The target is a bacterial thioredoxin: MTNEGEKEFPKSFNRLIKESDKPVLVDFFATWCKPCNAVSPTIKKLAKEYKGRILTIKIDIDVKRHVQSRYHVISVPTIMLFWKGEELLRISGAQSYEHYKEQIELHLPKE

The starting antibody Fv, numbered sequentially along each chain, was: VH: DVQLQESGPGLVKPSQSLSLTCTVTGYSTKGRYFENWIRQFPGNELEWMGYIGEEGSPSYNPSLKSRISITRDTSKNQFFLQLNPVTTEDTATYYCARLEVKEGALQYWGQGTLVTVSA VL: DIKMTQSPSLMSASPGEKVTMTCSASSSSNNMYWYQQKPRSSPKPWIYLVSNLLSGVPARFSGSGSGTSYSLTISSMEAEDAATYYCQQHDGTLSTFGAGTKLEIK

Predicted starting complex, target first:
């Protein structure tokens, strides 16, 4: 899921996370994943809350298999935060809004 | 149904190379997985050695990084461990195991093969 | 830096007793797994992501914890539960196992 009003995304995931002018929060999911569906409203809430500070996207691991493999996504859902091509945070499994927010705030880069 | 079986020499001399093969049978028609090597020392301690993903990118335990290579041959449904050079401290039961991308657990394990490193 | 401390190293329980074993980690994440191993057998996945039972694992097992402290609990010991249990922390690129807790039946 992407933030509304963000710029068009680059063609590749690698380019996106390197070139984004904002940290990138990534929701790795699969369509068959029930916990992914359950956590989706929470990720939407976070995406809305961080609009303008964080670019939020979703990656279907069955569609973007190369991305799943390269970034070592071993379970779904997995939430990652990237800045300037670097992984800052990785959270496995469906978690509460409070847990995601606490971890995101802890790892967001300071401008 | 996925099955894994380790094969290779059971005895290796110090300073030589340990080479093991894992043969995977029972084809997964659709798989997102990581193929792992884990060893168990005589005192029952487990050590994750590394894995290789579907795209051929390995990840290694830093303690082994200078000595380990994990590769695969998808045409034969096999993946391989090479550890070089070995010492007697590398004596262990070696397992291959598949991590299934869903739970993130090492779902399928081989039976293990004992490798003794001895002069 | 993942360091796993598992305790106790050895314990015994009578049938029907509640069993709790612990795993301490230096981790900031909930990537905690548990494996059961019986003699002359390979480990089996038992609990994934702290508290989720793998298929076929009896409901008397549970997992809990957060931060640096995690537990595996058996609500009522059965003879078949005698085994060694290993915790594992795994972030996709690095994995570390605990030293194991051997659980014996009295």

All structures and binding changes described here are a computational model's predictions, not measurements.

The first step combined VH R32->D/VH F34->L/VL T93->H, and the modelled interaction became much weaker. VH R32 had lain against the target's I61, R65 and Q68, VH F34 against its H72 and I74, and VL T93 against its H72. The variant could not be placed reliably on the target, so its contacts were unknown and no single replacement could be blamed. The starting sequence remained the working design.

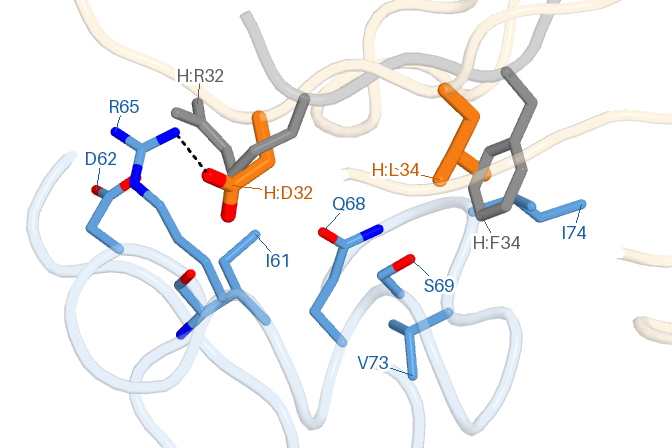
VH R32->D/VH F34->L near target I61, R65, Q68 and I74, with old side chains in gray, new ones in orange and target residues in blue. Only one of the repeated predictions is pictured each time, with dashes for its possible hydrogen bonds; the discussion ignores those that don't recur across predictions.

VH G104->Q weakened the modelled interaction and was dropped. This CDR-H3 glycine had only grazed target I74 and S75, whereas glutamine rested on target W32 and S75 and hydrogen-bonded to the backbone of V76. Meanwhile VH K102 lost its own backbone bond to V76, and other contacts shifted in both chains. Accommodating glutamine may have cost more than its new contacts returned.

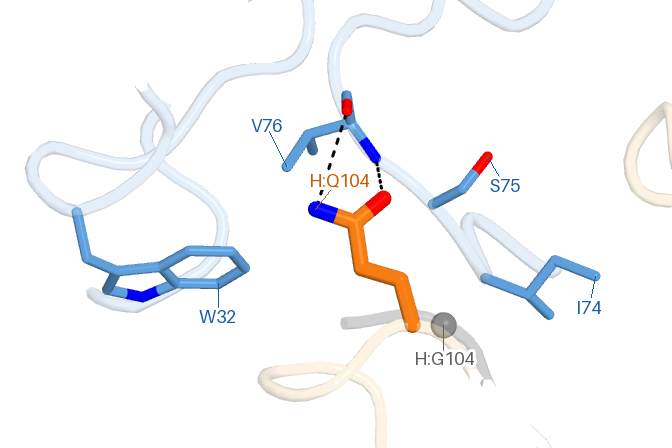
VH G104->Q with target W32, I74, S75 and V76, the old binder overlaid on the new pose.

With VH Y51->N, the modelled interaction stayed about the same, and the tyrosine was retained. In CDR-H2 it had both packed against target H72 and hydrogen-bonded to it. Asparagine kept a hydrogen bond without the packing, suggesting that a smaller polar group could serve here, perhaps helped by new contacts from nearby VH residues to target S69 and R70.

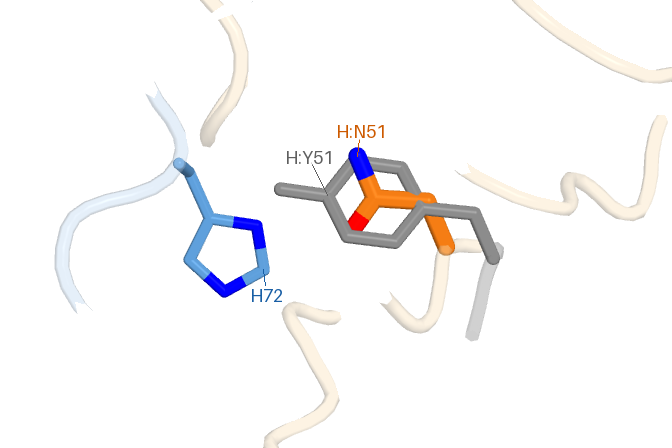
VH Y51->N beside target H72.

VH G104->H made no appreciable difference to the modelled interaction and was not kept. Histidine found no lasting contact with the target, so bulk alone probably did not explain the glutamine result. The backbone bond between VH K102 and target V76 disappeared here too, which suggested that it was dispensable.

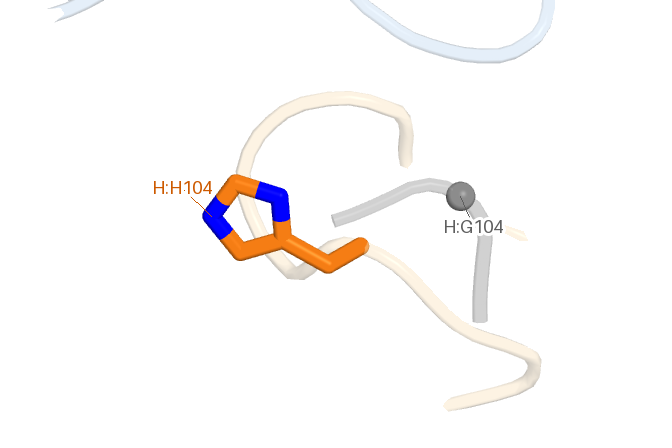
VH G104->H, the old binder overlaid on the new pose, with no target residue close enough to draw.

After VH Q107->A, the modelled interaction was essentially unchanged. Neither side chain at this CDR-H3 position engaged the target consistently, so shortening it removed nothing obvious from the interface. The working design kept glutamine.

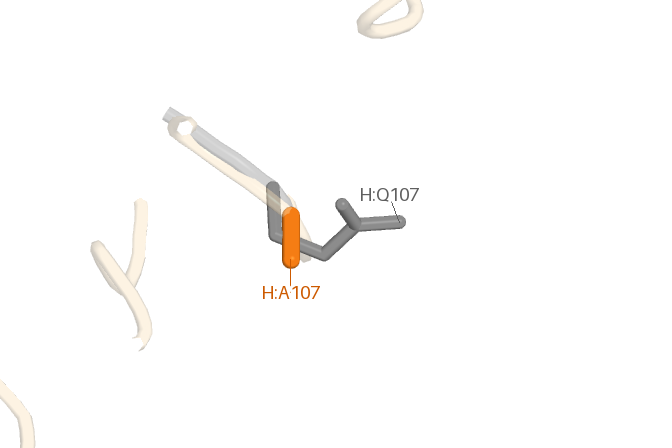
VH Q107->A, with no target residue near enough to show.

The next step, VH L99->G, left the modelled interaction about level and was not adopted. The CDR-H3 leucine had packed against target I74, a contact that glycine could not maintain. However, VH Y51 now reached I74 and VH S59 met target H72, so neighbours may have made up for the missing hydrophobic surface.

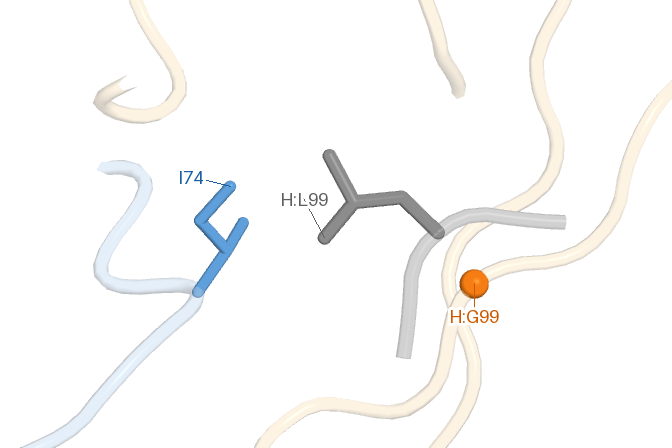
VH L99->G beside target I74.

The modelled interaction got weaker with VH R32->K, so arginine stayed. Lysine at this CDR-H1 position still lay against target I61, R65 and Q68, remained near the like charge of R65, and even added a salt bridge to target D62. Those contacts did not explain the decline. Possibly arginine's broad, flat guanidinium group suited this surface in a way that positive charge alone could not.

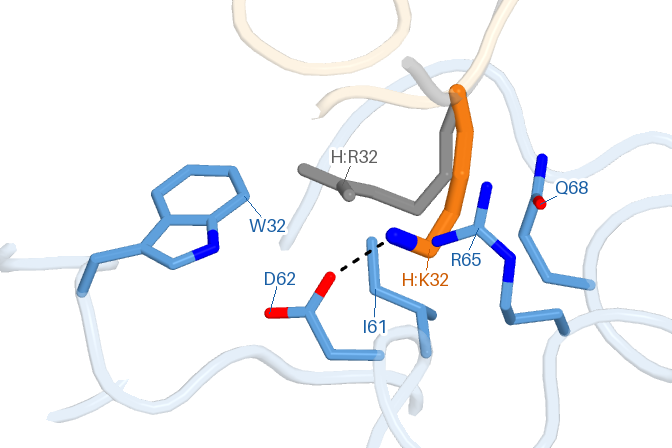
VH R32->K among target W32, I61, D62, R65 and Q68.

VH E100->Y gave a weaker modelled interaction and was set aside. The CDR-H3 glutamate had only brushed target I74, and tyrosine made no stable contact. Elsewhere, VH Y51 lost its hydrogen bond to target H72, while VH R32 and VH F34 changed contacts. The effect was probably indirect, perhaps through the way the loops sat together.

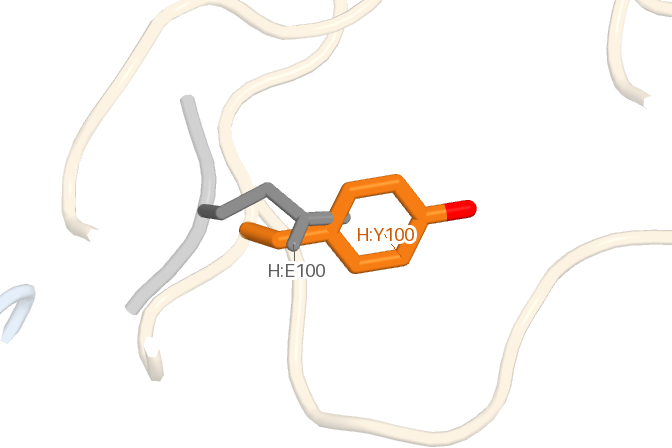
VH E100->Y, with no target residue within drawing range.

Under VH R32->Y/VH V101->L/VL S29->D, the modelled interaction weakened sharply, and the working design stood. VH R32 had contacted target I61, R65 and Q68, and VH V101 had rested on target I74, while VL S29 had no regular partner. No dependable pose emerged for the variant, leaving the three contributions unresolved.

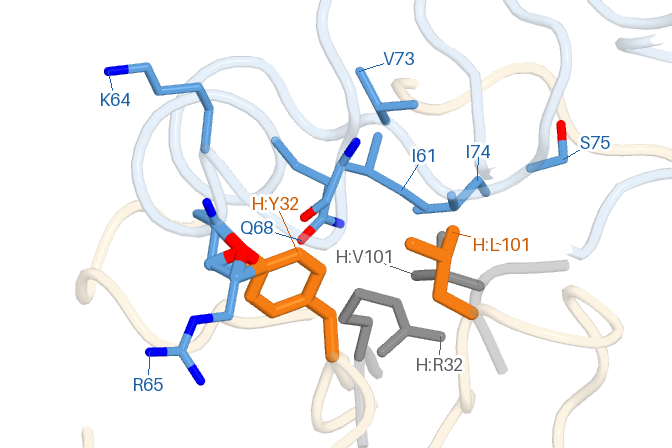
VH R32->Y/VH V101->L near target I61, R65, Q68, I74 and S75.

VH E54->Q strengthened the modelled interaction and entered the working design. The CDR-H2 glutamate had formed a salt bridge with target R65, whereas glutamine only skimmed target Q68 and S69. The contacts alone did not account for the gain. A charged group pays to shed water, and this salt bridge may not have repaid that cost. Removing a negative charge beside VH E55 may also have helped.

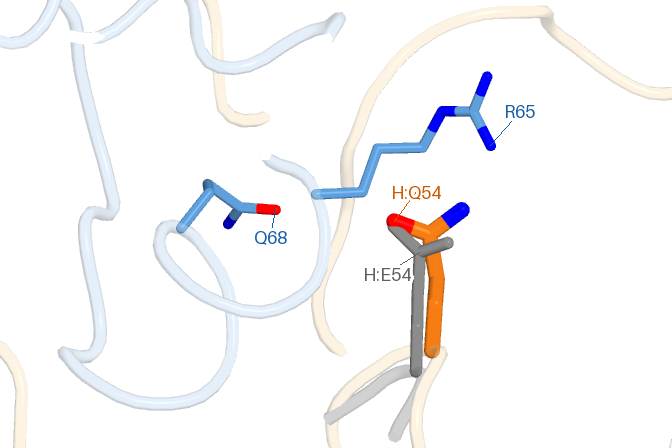
VH E54->Q with target R65 and Q68.

VH V101->L, made alone, left the modelled interaction far weaker and was discarded. Valine in CDR-H3 had sat against target I74 and S75. Leucine kept I74, gave up S75 and reached target W32, I61 and Q68. Touching more residues was therefore no guarantee of a better fit, and the compact, branched valine probably matched this spot more closely. The same replacement may have contributed to the earlier decline in combination.

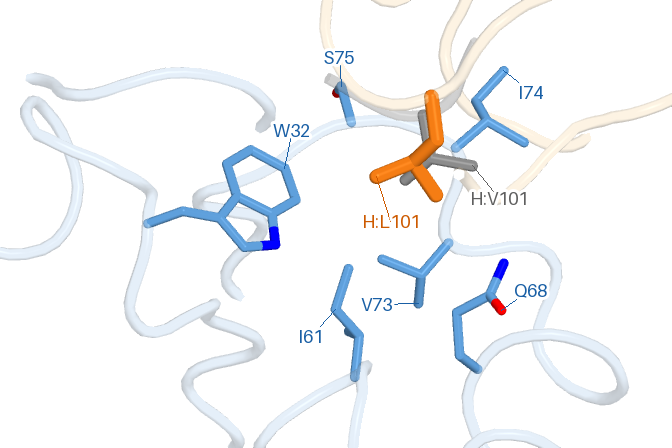
VH V101->L among target W32, I61, Q68, I74 and S75.

The modelled interaction held roughly steady with VL N30->D, which was not carried forward. In the working design, this CDR-L1 asparagine hydrogen-bonded to the backbone of target S92. Aspartate lost that bond and came only lightly against target Q95 and H99, so the bond appeared to contribute little.

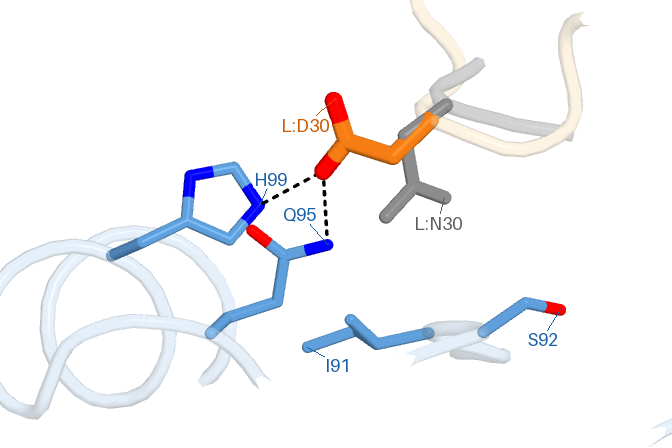
VL N30->D near target S92, Q95 and H99.

VH R32->L/VH G53->S/VH S59->I produced a much weaker modelled interaction, and the set was rejected. In the working design, VH R32 hydrogen-bonded to target Q68 and the backbone of R65. Leucine preserved the packing there but could make neither bond. VH S53 gained a hydrogen bond to target S69, and VH I59 pressed on target H72, while VL lost its bonds to target S92 and a contact with H72. Losing arginine was a plausible cause, though this step did not isolate it.

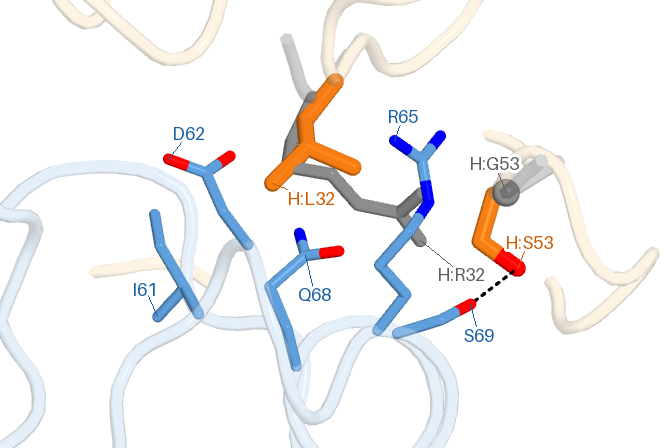
VH R32->L/VH G53->S with target I61, R65, Q68 and S69.

With VL H90->K the modelled interaction got weaker, and histidine was retained. Both side chains at this CDR-L3 position packed against target I74, so the contacts offered little explanation. A flat, largely neutral ring may be a better neighbour for isoleucine than a flexible chain ending in a charge.

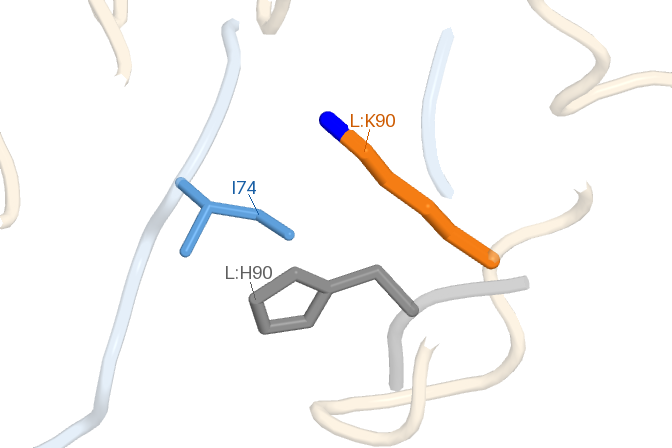
VL H90->K beside target I74.

On its own, VH G53->S made the modelled interaction stronger and joined VH Q54 in the working design. The CDR-H2 glycine had no consistent target contact, and serine only just reached target S69. So light a touch hardly explained the gain, although serine may have steadied the loop by restricting its backbone. The result also suggested that the earlier set containing this serine had suffered from its other replacements.

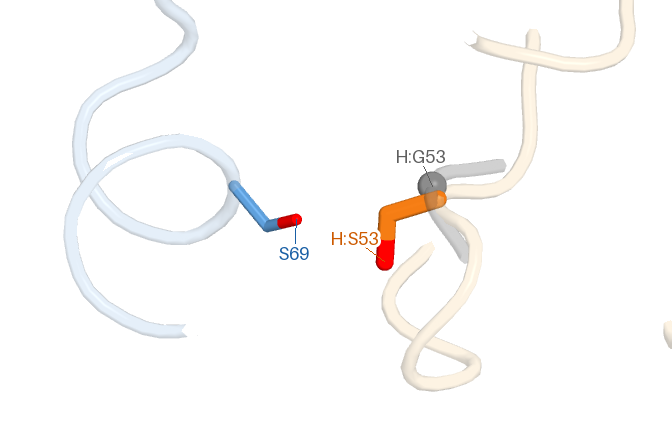
VH G53->S beside target S69.

The step VH R32->K/VL N30->Y/VL G92->P weakened the modelled interaction greatly and was abandoned. VH K32 lacked arginine's hydrogen bonds to target R65 and Q68, and VL Y30 lost the bond to the backbone of target S92. VL P92 packed against target H72, I74 and R90, which glycine had merely skirted, while VH E55 lost a hydrogen bond to target S69. Lysine had already been unfavorable alone, but the VL replacements may have added to the loss.

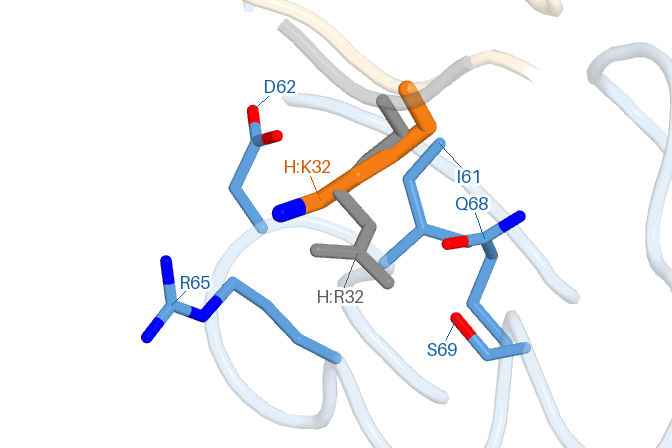
VH R32->K with target I61, D62, R65, Q68 and S69.

With VH S57->Y/VH G104->S/VL N31->L, the modelled interaction got stronger, and all three entered the working design. VH Y57 laid its ring against target S69 and R70, where serine had made no lasting contact. VH S104 hydrogen-bonded to the backbone of target I74, which glycine had only grazed. VL L31 packed against target I74 and S92, where asparagine had lightly touched S92. Each added a plausible contact, but none was tested alone, so the credit belonged to the set.

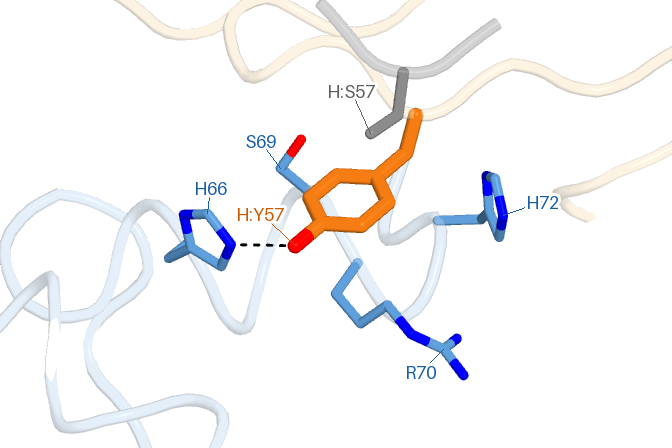
VH S57->Y near target H66, S69, R70 and H72.

The best design overall carried VH G53->S/VH E54->Q/VH S57->Y/VH G104->S/VL N31->L. Its modelled interaction was much stronger than that of the start, and its interface was predicted with confidence.

Its sequence was: VH: DVQLQESGPGLVKPSQSLSLTCTVTGYSTKGRYFENWIRQFPGNELEWMGYISQEGYPSYNPSLKSRISITRDTSKNQFFLQLNPVTTEDTATYYCARLEVKESALQYWGQGTLVTVSA VL: DIKMTQSPSLMSASPGEKVTMTCSASSSSNLMYWYQQKPRSSPKPWIYLVSNLLSGVPARFSGSGSGTSYSLTISSMEAEDAATYYCQQHDGTLSTFGAGTKLEIK

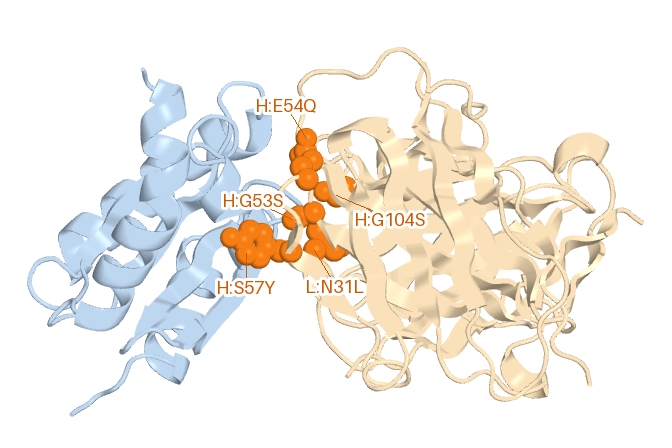
The whole final complex, with the target in pale blue, the binder in pale orange and side chains that differ from the start as orange spheres.

Taken together, the predictions favored a close, largely uncharged fit around target I74 and H72. I74 was surrounded by VH F34, VH Y51, VH L99, VH V101, VL L31 and VL H90, with VH S104 bonding to its backbone. Here valine was strongly preferred to leucine at VH 101, and histidine to lysine at VL 90, while VH 99 tolerated losing its side chain. Target H72 took packing from VH F34 and VL T93 and a hydrogen bond from VH 51, where tyrosine or asparagine served.

Along the target helix from R65 to R70, the predictions favored arginine at VH 32, hydrogen-bonding to Q68 and the R65 backbone despite the nearby like charge. They also favored a small serine at VH 53 and neutral glutamine at VH 54, with an aromatic ring at VH 57 supported only as part of a set. The changes to avoid were replacing VH R32, lengthening VH V101 to leucine, and introducing tyrosine at VH 100, glutamine at VH 104 or lysine at VL 90. An extra salt bridge or a wider spread of contacts did not by itself make the predicted binding stronger.